The target was a peptidase C1A papain C-terminal domain-containing protein from Bilateria.

Target sequence: LSGLTEKHFNPNHFRNWTSKQVSDAPIPSSVDWRKECMVSPVQNQGYCGSCWAFSAVGALEGQMKKKTGSLIPLSPQNLVDCSTNDGNNGCCGGFMTSAYKYIIENGGIDSEQSYPYEEKRGKCRYTSEGKAGECFGFQVLPQGDENILQYIVATVGPISAAINANLRTLHFYEGGVYNDPDCHNYILNHAILIVGYGTDQGEDFWLVKNSWGTGWGEAGYLRLARNNNLCGIAEFAVYPEVNCL

Starting minibinder sequence: SSEAIVARLREMLGEGANTDEIVELVRGQSLETVINILMRSAIYLSLLLGVPMGPELERLLEELAKAKNAREAVRIFMKFFDELMRKYREKMAQ

The two are predicted to dock like this:
């Protein structure tokens, strides 16, 4: 293979969703997947850059709940320790897509109880006896389209996403609908979980689960202003597939 | 719209578009908008391909902030894209 041409770069087959078709679909005015027992408690990543792992397991937990009827917390430590060959770098960063590829290739992921979080990179300790989740594929949403994002949050469940979190106003966020116009959509440095959306006194928002403990924000949650792609919320959104068909 | 341009840029890069073709794509956009489009594309492609490009993305933003016009901005971006593709091919050869 000559291998040097750009013809081998395929930008992926994105689903053929159109913003017009999605905007006309009947979906609820608000969604909170916590009310459907599809969201595990807020955790704290601590001094480990593992937000990508918490985001990935959070979305998978929701899909596993839909499939099996049970919400079982899954192990971000399993991802931190075991997914290096898929391009992740433990506590130094990673990708939700690479996390899902690991789970697909490995044939599963352990529960949090079987494989607890240690806030540091360790040796891979996955066991089939601890398996509590599985993944057969994943979908990447069209970049920047909050209408499609809203539709998918409403119809699929919690969605992994990346945001710009490099602002003091976000680090010191205590509540309310966050709407700092300096939270630009061309900086993505933190992974989170979208668990719903709604409106508060005329302000539309995304309901976001963070991994900075319950002492941050609204008991570990952020309400992020919606409809302006604030912080790049719609730039890179992903969800895992848990059904073969 | 900027969303349509970002999506089209991604397709064109997959098809092997050169600097001139991308400059034409962004014709009529302010330099600030062009820089936004290019940064969003750079970050998205890095994430999509699973290639760690942290230092390169920081350098890209610094260089784009100093670009004098759209053609210069696109040229700077294409250097970044070539490096991204080089690293991606190395990753796939593992």
């Amino acid at each position: 293979l000559s291998g040097l041409t750009e013809k081998h770069f395929n930008p992926n087959h994105f689903r053929n969703w159109t913003s017009k078709q999605v905007s006309d679909a009947p979906i609820p005015s608000s969604v909170d997947w916590r009310k459907e027992c599809m969201v595990s408690p807020v955790q704290n990543q601590g001094y480990c850059g593992s937000c990508w792992a918490f985001s990935a397991v959070g979305a998978l937990e929701g899909q596993m709940k839909k499939k099996t009827g049970s919400l079982i917390p899954l192990s971000p430590q399993n991802l931190v320790d075991c997914s290096t060959n898929d391009g992740n770098n433990g506590c130094c960063g990673g990708f939700m897509t690479s996390a899902y590829k690991y789970i697909i290739e490995n044939g599963g992921i352990d529960s949090e109880q079987s494989y607890p979080y240690e806030e540091k990179r360790g040796k891979c300790r996955y066991t089939s006896e601890g398996k509590a989740g599985e993944c057969f594929g994943f979908q990447v949403l069209p970049q920047g389209d909050e209408n499609i994002l809203q539709y998918i949050v409403a119809t699929v469940g919690p969605i992994s996403a990346a945001i710009n979190a490099n602002l003091r106003t976000l680090h010191f966020y205590e509540g309310g609908v966050y709407n700092d116009p300096d939270c630009h959509n061309y900086i993505l440095n933190h992974a989170i979980l979208i668990v719903g959306y709604g409106t508060d006194q005329g302000e539309d928002f995304w309901l976001v689960k963070n991994s900075w403990g319950t002492g941050w924000g609204e008991a570990g949650y952020l309400r992020l202003a919606r409809n302006n792609n604030l912080c790049g919320i719609a730039e890179f959104a992903v969800y895992p597939e848990v059904n073969c068909l | 719209s900027s969303e349509a341009i970002v999506a089209r840029l991604r397709e064109m890069l997959g098809e092997g578009a050169n600097t001139d073709e991308i400059v034409e794509l962004v014709r009529g956009q302010s330099l600030e908008t062009v820089i936004n489009i290019l940064m969003r594309s750079a970050i998205y492609l890095s994430l999509l391909l699973g290639v760690p490009m942290g230092p390169e993305l920081e350098r890209l933003l610094e260089e784009l902030a100093k670009a004098k016009n759209a053609r210069e901005a696109v040229r700077i971006f294409m250097k970044f894209f070539d490096e991204l593709m080089r690293k991606y091919r190395e990753k796939m050869a593992q």

All structures and changes in binding described here were computed predictions, and none was measured.

## Variant 1: Y44F

Binder Y44, on helix 3, lay against target V140, Q143 and F236. Removing its hydroxyl through Y44F was predicted to be helpful, and the variant became the current lead. F44 kept the same partners, while binder E11 gained contact with target P11 and binder L49 and M85 lost target F9. A less polar ring may have suited the hydrophobic V140 and F236, although the contacts offered no clear explanation.

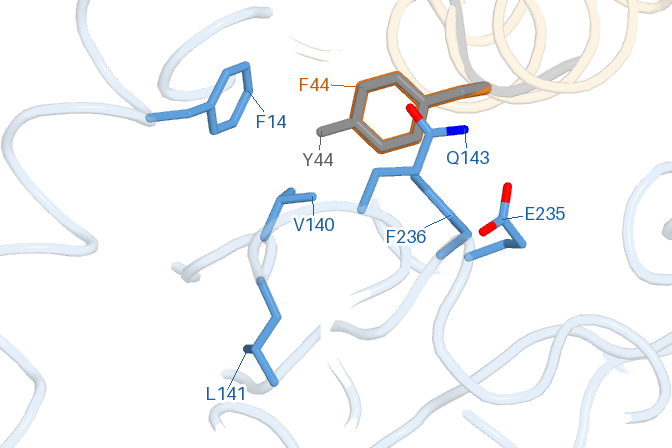
Y44F, with the old side chain in gray, the new one in orange, and target residues including V140, Q143 and F236 in blue. Here and below, any dashes link polar atoms that lie close in one sampled model; the description keeps to bonds found in a majority of the models.

## Variant 2: E11F, I43L and Y88K

E11F altered a helix 1 residue touching target P11, I43L a helix 3 residue resting on target Y186, I187 and L188, and Y88K a helix 5 residue with no stable partner. Predicted binding was much weaker than for the current lead. L43 retained the isoleucine's neighbours, whereas neither F11 nor K88 engaged the target consistently. These modest differences did not explain so large a loss, and no single mutation could be blamed.

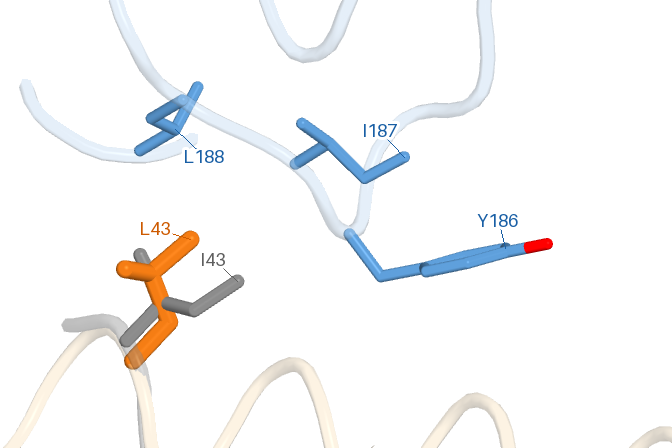
I43L beside target Y186, I187 and L188.

## Variant 3: R40T

Binder R40, on helix 3, leaned on target Y186, formed a salt bridge with target E235 and made a backbone hydrogen bond to target Q143. R40T was predicted to be very harmful and was not kept. The binder could no longer be placed reliably on the target. Threonine is short and uncharged, which suggested that the interface depended on arginine's reach and its pairing with E235.

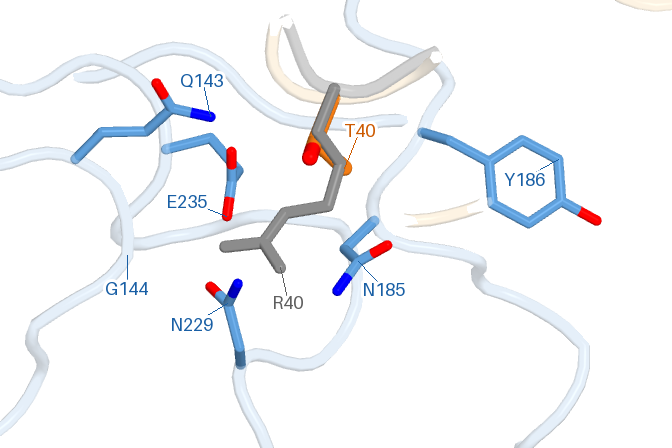
R40T among target residues including Q143, Y186 and E235.

## Variant 4: G50F

G50F added an aromatic ring to the loop after helix 3, where the glycine had only grazed target G87, F95 and S98. Predicted binding weakened, so the current lead stood. F50 reached target T97 and F138, but the binder shifted, separating its E11, L45 and L47 from target P11, F9 and L188, respectively. Accommodating the ring probably cost more than its new contacts returned.

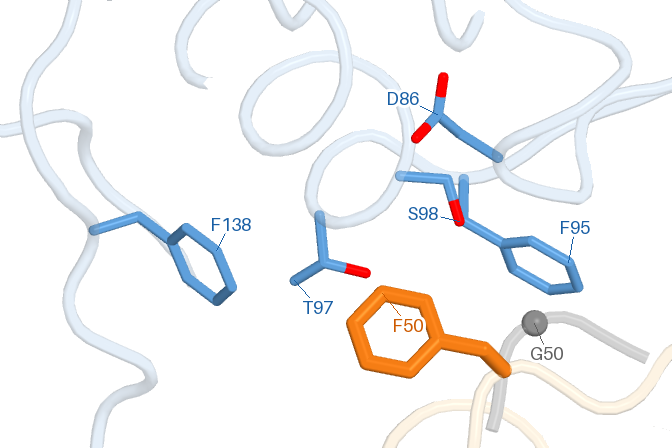
G50F near target F95, T97, S98 and F138.

## Variant 5: V51Y and Y88E

V51Y enlarged a binder loop residue that brushed target F95, and Y88E placed an acid at a helix 5 position without lasting target contact. Together they were expected to hurt considerably, and neither was retained. Y51 still only skimmed F95, while E88 met target L4. The binder also moved, and its E11 lost target P11. That displacement may have underlain the loss, but either mutation could have caused it.

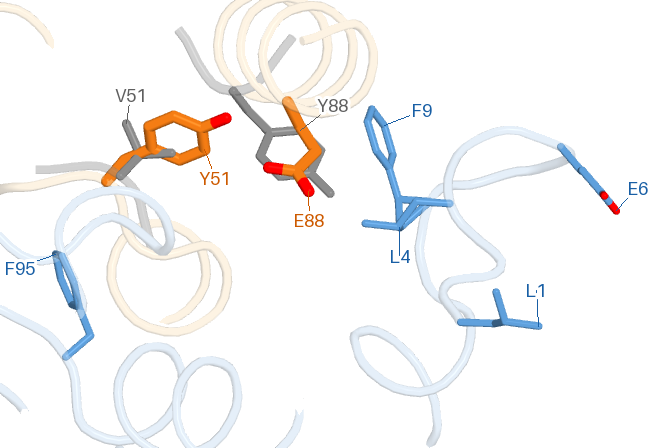
Y88E and V51Y with target residues including L4, E6 and F95.

## Variant 6: E3N

On helix 1, binder E3 touched target G144 and sat close to another negative charge, target E235. With E3N, predicted binding was stronger, and this variant took over as the current lead. N3 stayed against G144 and hydrogen-bonded to its backbone. Binder L49 regained target F9, while binder E11 left target P11. The neutral amide plausibly relieved charge repulsion while adding a polar interaction.

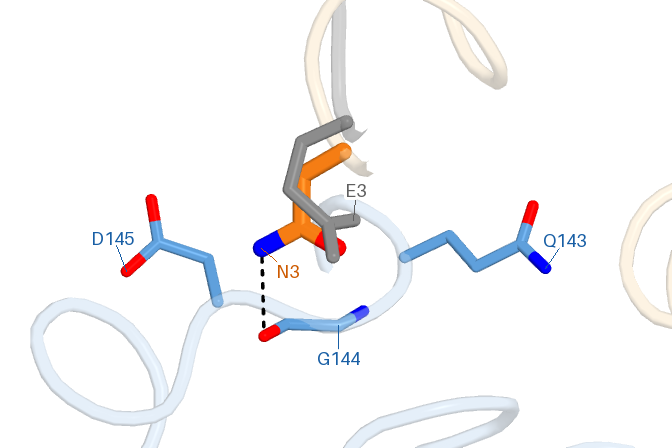
E3N beside target Q143, G144 and D145.

## Variant 7: F81E

F81E exchanged a ring for an acid on helix 5, where binder F81 had no persistent contact with the target. The mutation was predicted to be harmless but brought no gain, and it was not adopted. E81 made only glancing contact with target L1, probably too peripheral to matter.

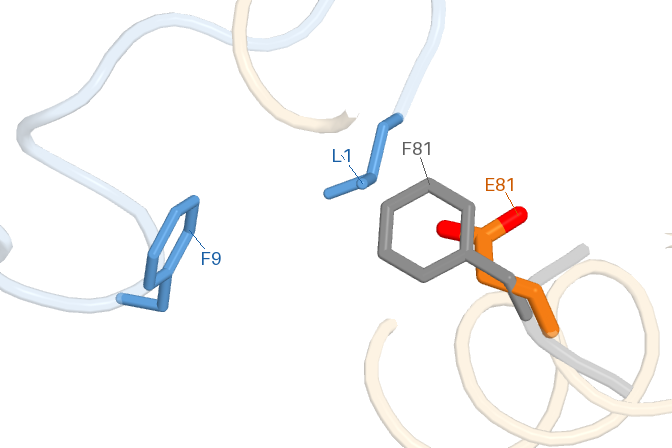
F81E with target L1 and F9.

## Variant 8: R89N

Binder R89, also on helix 5, rested against target E6. Shortening it through R89N left predicted binding about the same, and the current lead was kept. N89 had no regular partner, and binder F44 lost a contact with target F14 that was present in the current lead. Apparently neither interaction contributed much.

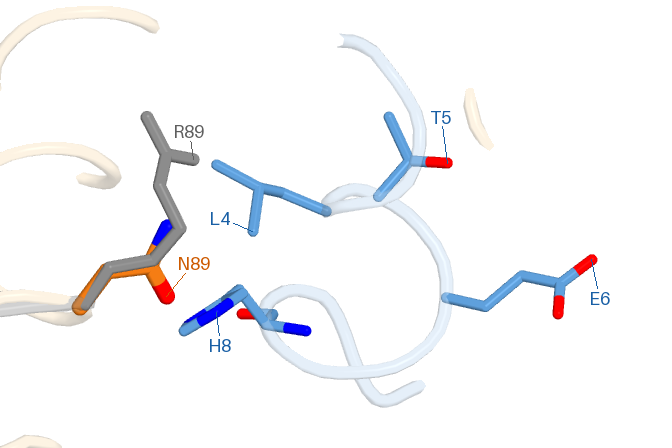
R89N near target L4, T5, E6 and H8.

## Variant 9: V51L

V51L slightly lengthened the binder loop residue at the edge of target F95. Its predicted effect was neutral, and valine was retained. Leucine engaged F95 no more closely, and binder R10 and F44 both parted from target F14. The extra carbon seemed to find no useful surface to cover.

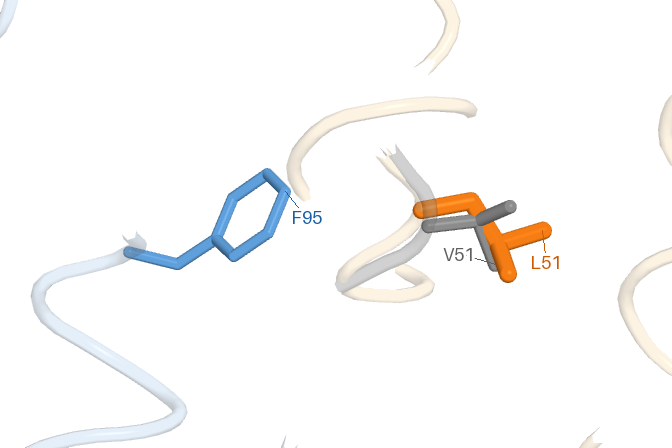
V51L next to target F95.

## Variant 10: L47M and R89A

L47M changed a helix 3 residue nestled against target F95, L188 and F236, while R89A trimmed the arginine beside target E6. The pair was predicted to make little difference and was not carried forward. M47 kept the leucine's partners, adding target A162 and a backbone hydrogen bond to target T97. A89 merely approached target L4, and binder F44 lost target F14. Flexible, hydrophobic methionine appeared to be an adequate substitute, although opposing effects of the two mutations could not be excluded.

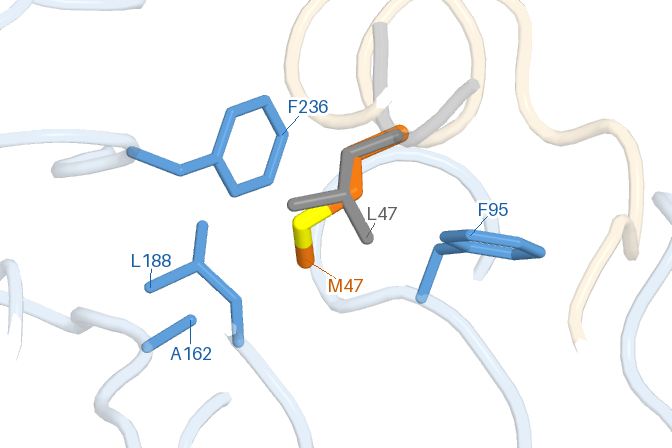
L47M among target F95, A162, L188 and F236.

## Variant 11: R10Y and F44G

R10Y replaced a helix 1 arginine lying on target F14, and F44G removed the ring that contacted target F14, V140, Q143 and F236. Predicted binding was far weaker, and both were discarded. Y10 hydrogen-bonded to Q143, but G44 retained only a faint contact with that residue. Losing the ring and placing flexible glycine within a helix was the likelier cause, though neither mutation was tested alone.

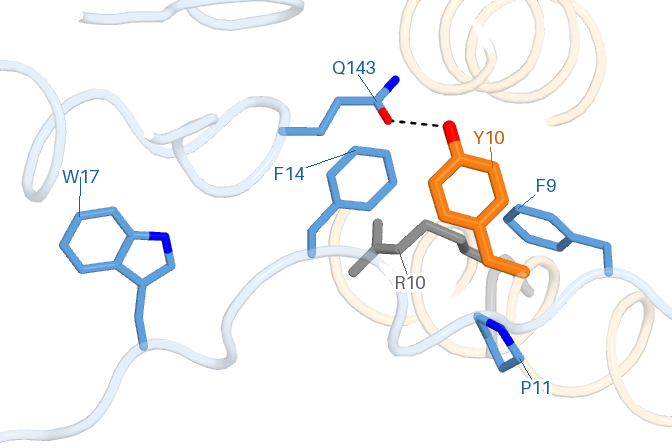
R10Y with target residues including P11, F14 and Q143.

## Variant 12: R10N and G50E

R10N shortened the same arginine beside target F14, and G50E introduced an acid at the loop glycine that skirted target G87, F95 and S98. The combination was predicted to be helpful and became the current lead. Binder N10 touched target P11 and hydrogen-bonded to target Q143. E50 settled against F95, hydrogen-bonded to target T97 and S98, including the S98 backbone, and formed a salt bridge with target K101. Binder L48 and F81 gained target P11 and F9, respectively, while binder F44 lost F14.

Glutamate probably complemented the hydroxyls and positive charge of this target helix in a way that phenylalanine had not. Its contribution could not, however, be separated from that of R10N.

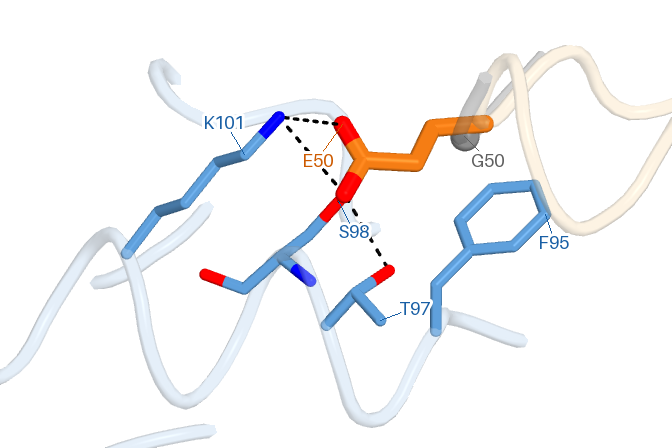
G50E beside target F95, T97, S98 and K101.

## Variant 13: S46F, L47F and L48F

S46F, L47F and L48F placed consecutive rings on helix 3. Binder S46 had lightly touched target F95, L47 had rested on target F95 and F236, and L48 on target P11 and V140. The set was expected to hurt severely and was rejected. F46 remained marginal, F47 added target L188, and F48 switched to target F9, N10 and F14. Binder F44 traded target Q143 and F236 for P11, binder R40 lost target Y186, and binder M53 reached L188. The combined bulk seemed to disturb the seating of the helix despite the new contacts.

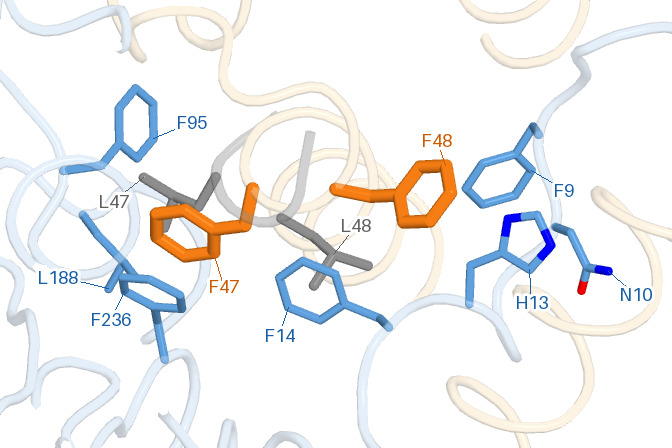
L48F and L47F with target residues including F9, F14, F95, L188 and F236.

## Variant 14: F44Y

F44Y restored the starting tyrosine where binder F44 contacted target V140, Q143 and F236. Predicted binding was essentially unchanged, so phenylalanine stayed. Y44 held Q143 and F236 but not V140. Read alongside variant 1, this suggested that either ring could serve, and that phenylalanine's advantage depended on the surrounding sequence.

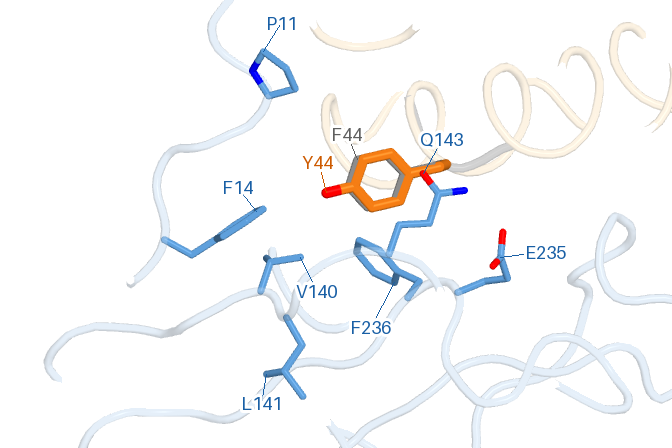
F44Y among target residues including V140, Q143 and F236.

## Variant 15: I43Y and V51Y

I43Y enlarged the helix 3 residue facing target Y186, I187 and L188, and V51Y the loop residue bordering target F95. This pairing was predicted to be highly harmful, leaving the current lead in place. Y43 kept L188 and reached target F236 but gave up Y186 and I187, while Y51 scarcely met F95. Binder N10, R40 and F44 lost target P11, Y186 and F236, respectively. Binder M39 and L48 gained target I187 and F9, and binder R89 formed a salt bridge with target E6.

Y43 may have crowded its neighbour F44 away from F236. However, V51Y had also been part of the much weaker variant 5 and remained a possible cause.

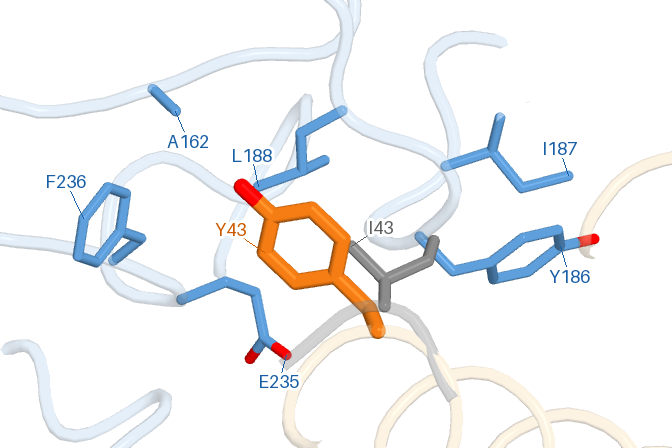
I43Y near target Y186, I187, L188 and F236.

## Variant 16: E15S, I43S and R59Q

E15S changed a helix 1 residue in slight contact with target H8, I43S the isoleucine against target Y186, I187 and L188, and R59Q a helix 4 residue with no settled partner. Predicted binding strengthened, and all three entered the current lead. S43 stayed on Y186 and hydrogen-bonded to the backbone of I187, whereas S15 and Q59 gained no contacts. Binder M39 reached I187, binder L47 reached L188, and binder R40 exchanged Y186 for target N185. A small polar residue at position 43 may have fitted this target loop better, although I43S was not tested alone.

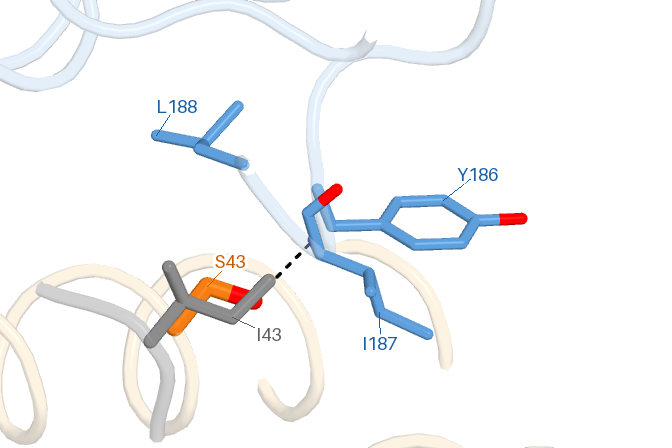
I43S beside target Y186, I187 and L188.

## The final design and the target's preferences

Variant 16 was the best design overall, with predicted binding far stronger than that of the start. It carried E3N, R10N, E15S, I43S, Y44F, G50E and R59Q.

Final sequence: SSNAIVARLNEMLGSGANTDEIVELVRGQSLETVINILMRSASFLSLLLEVPMGPELEQLLEELAKAKNAREAVRIFMKFFDELMRKYREKMAQ

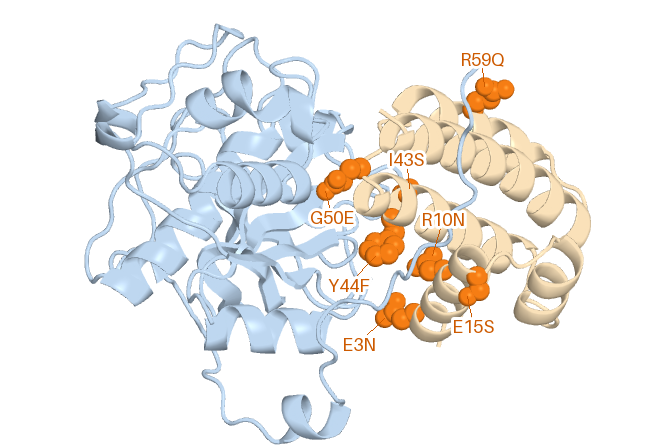
The final complex, with the target in pale blue, the binder in pale orange and the side chains that differ from the start as orange spheres.

The predictions favored an interface carried by binder helix 3. They supported arginine at position 40 opposite target E235, an aromatic ring at 44 against target Q143 and F236, and leucine or perhaps methionine at 47 against target F95, L188 and F236. Binder N36, M39, L45 and L49 also contacted the target but were never varied.

Around this core, the predictions favored polar side chains matched to their surroundings. The clearest case was a neutral amide at binder position 3, near target G144 and E235. Glutamate at 50 facing target T97, S98 and K101, asparagine at 10 beside target Q143, and serine at 43 against the target I187 backbone were each supported only in combination with other mutations. Binder positions 81 and 89 tolerated the substitutions tried.

The changes to avoid, by these predictions, were replacing binder R40 with a short neutral residue and placing a ring at position 50. Combinations that removed the ring at 44, or added aromatic bulk at 43, 46 to 48 or 51, were also strongly disfavored.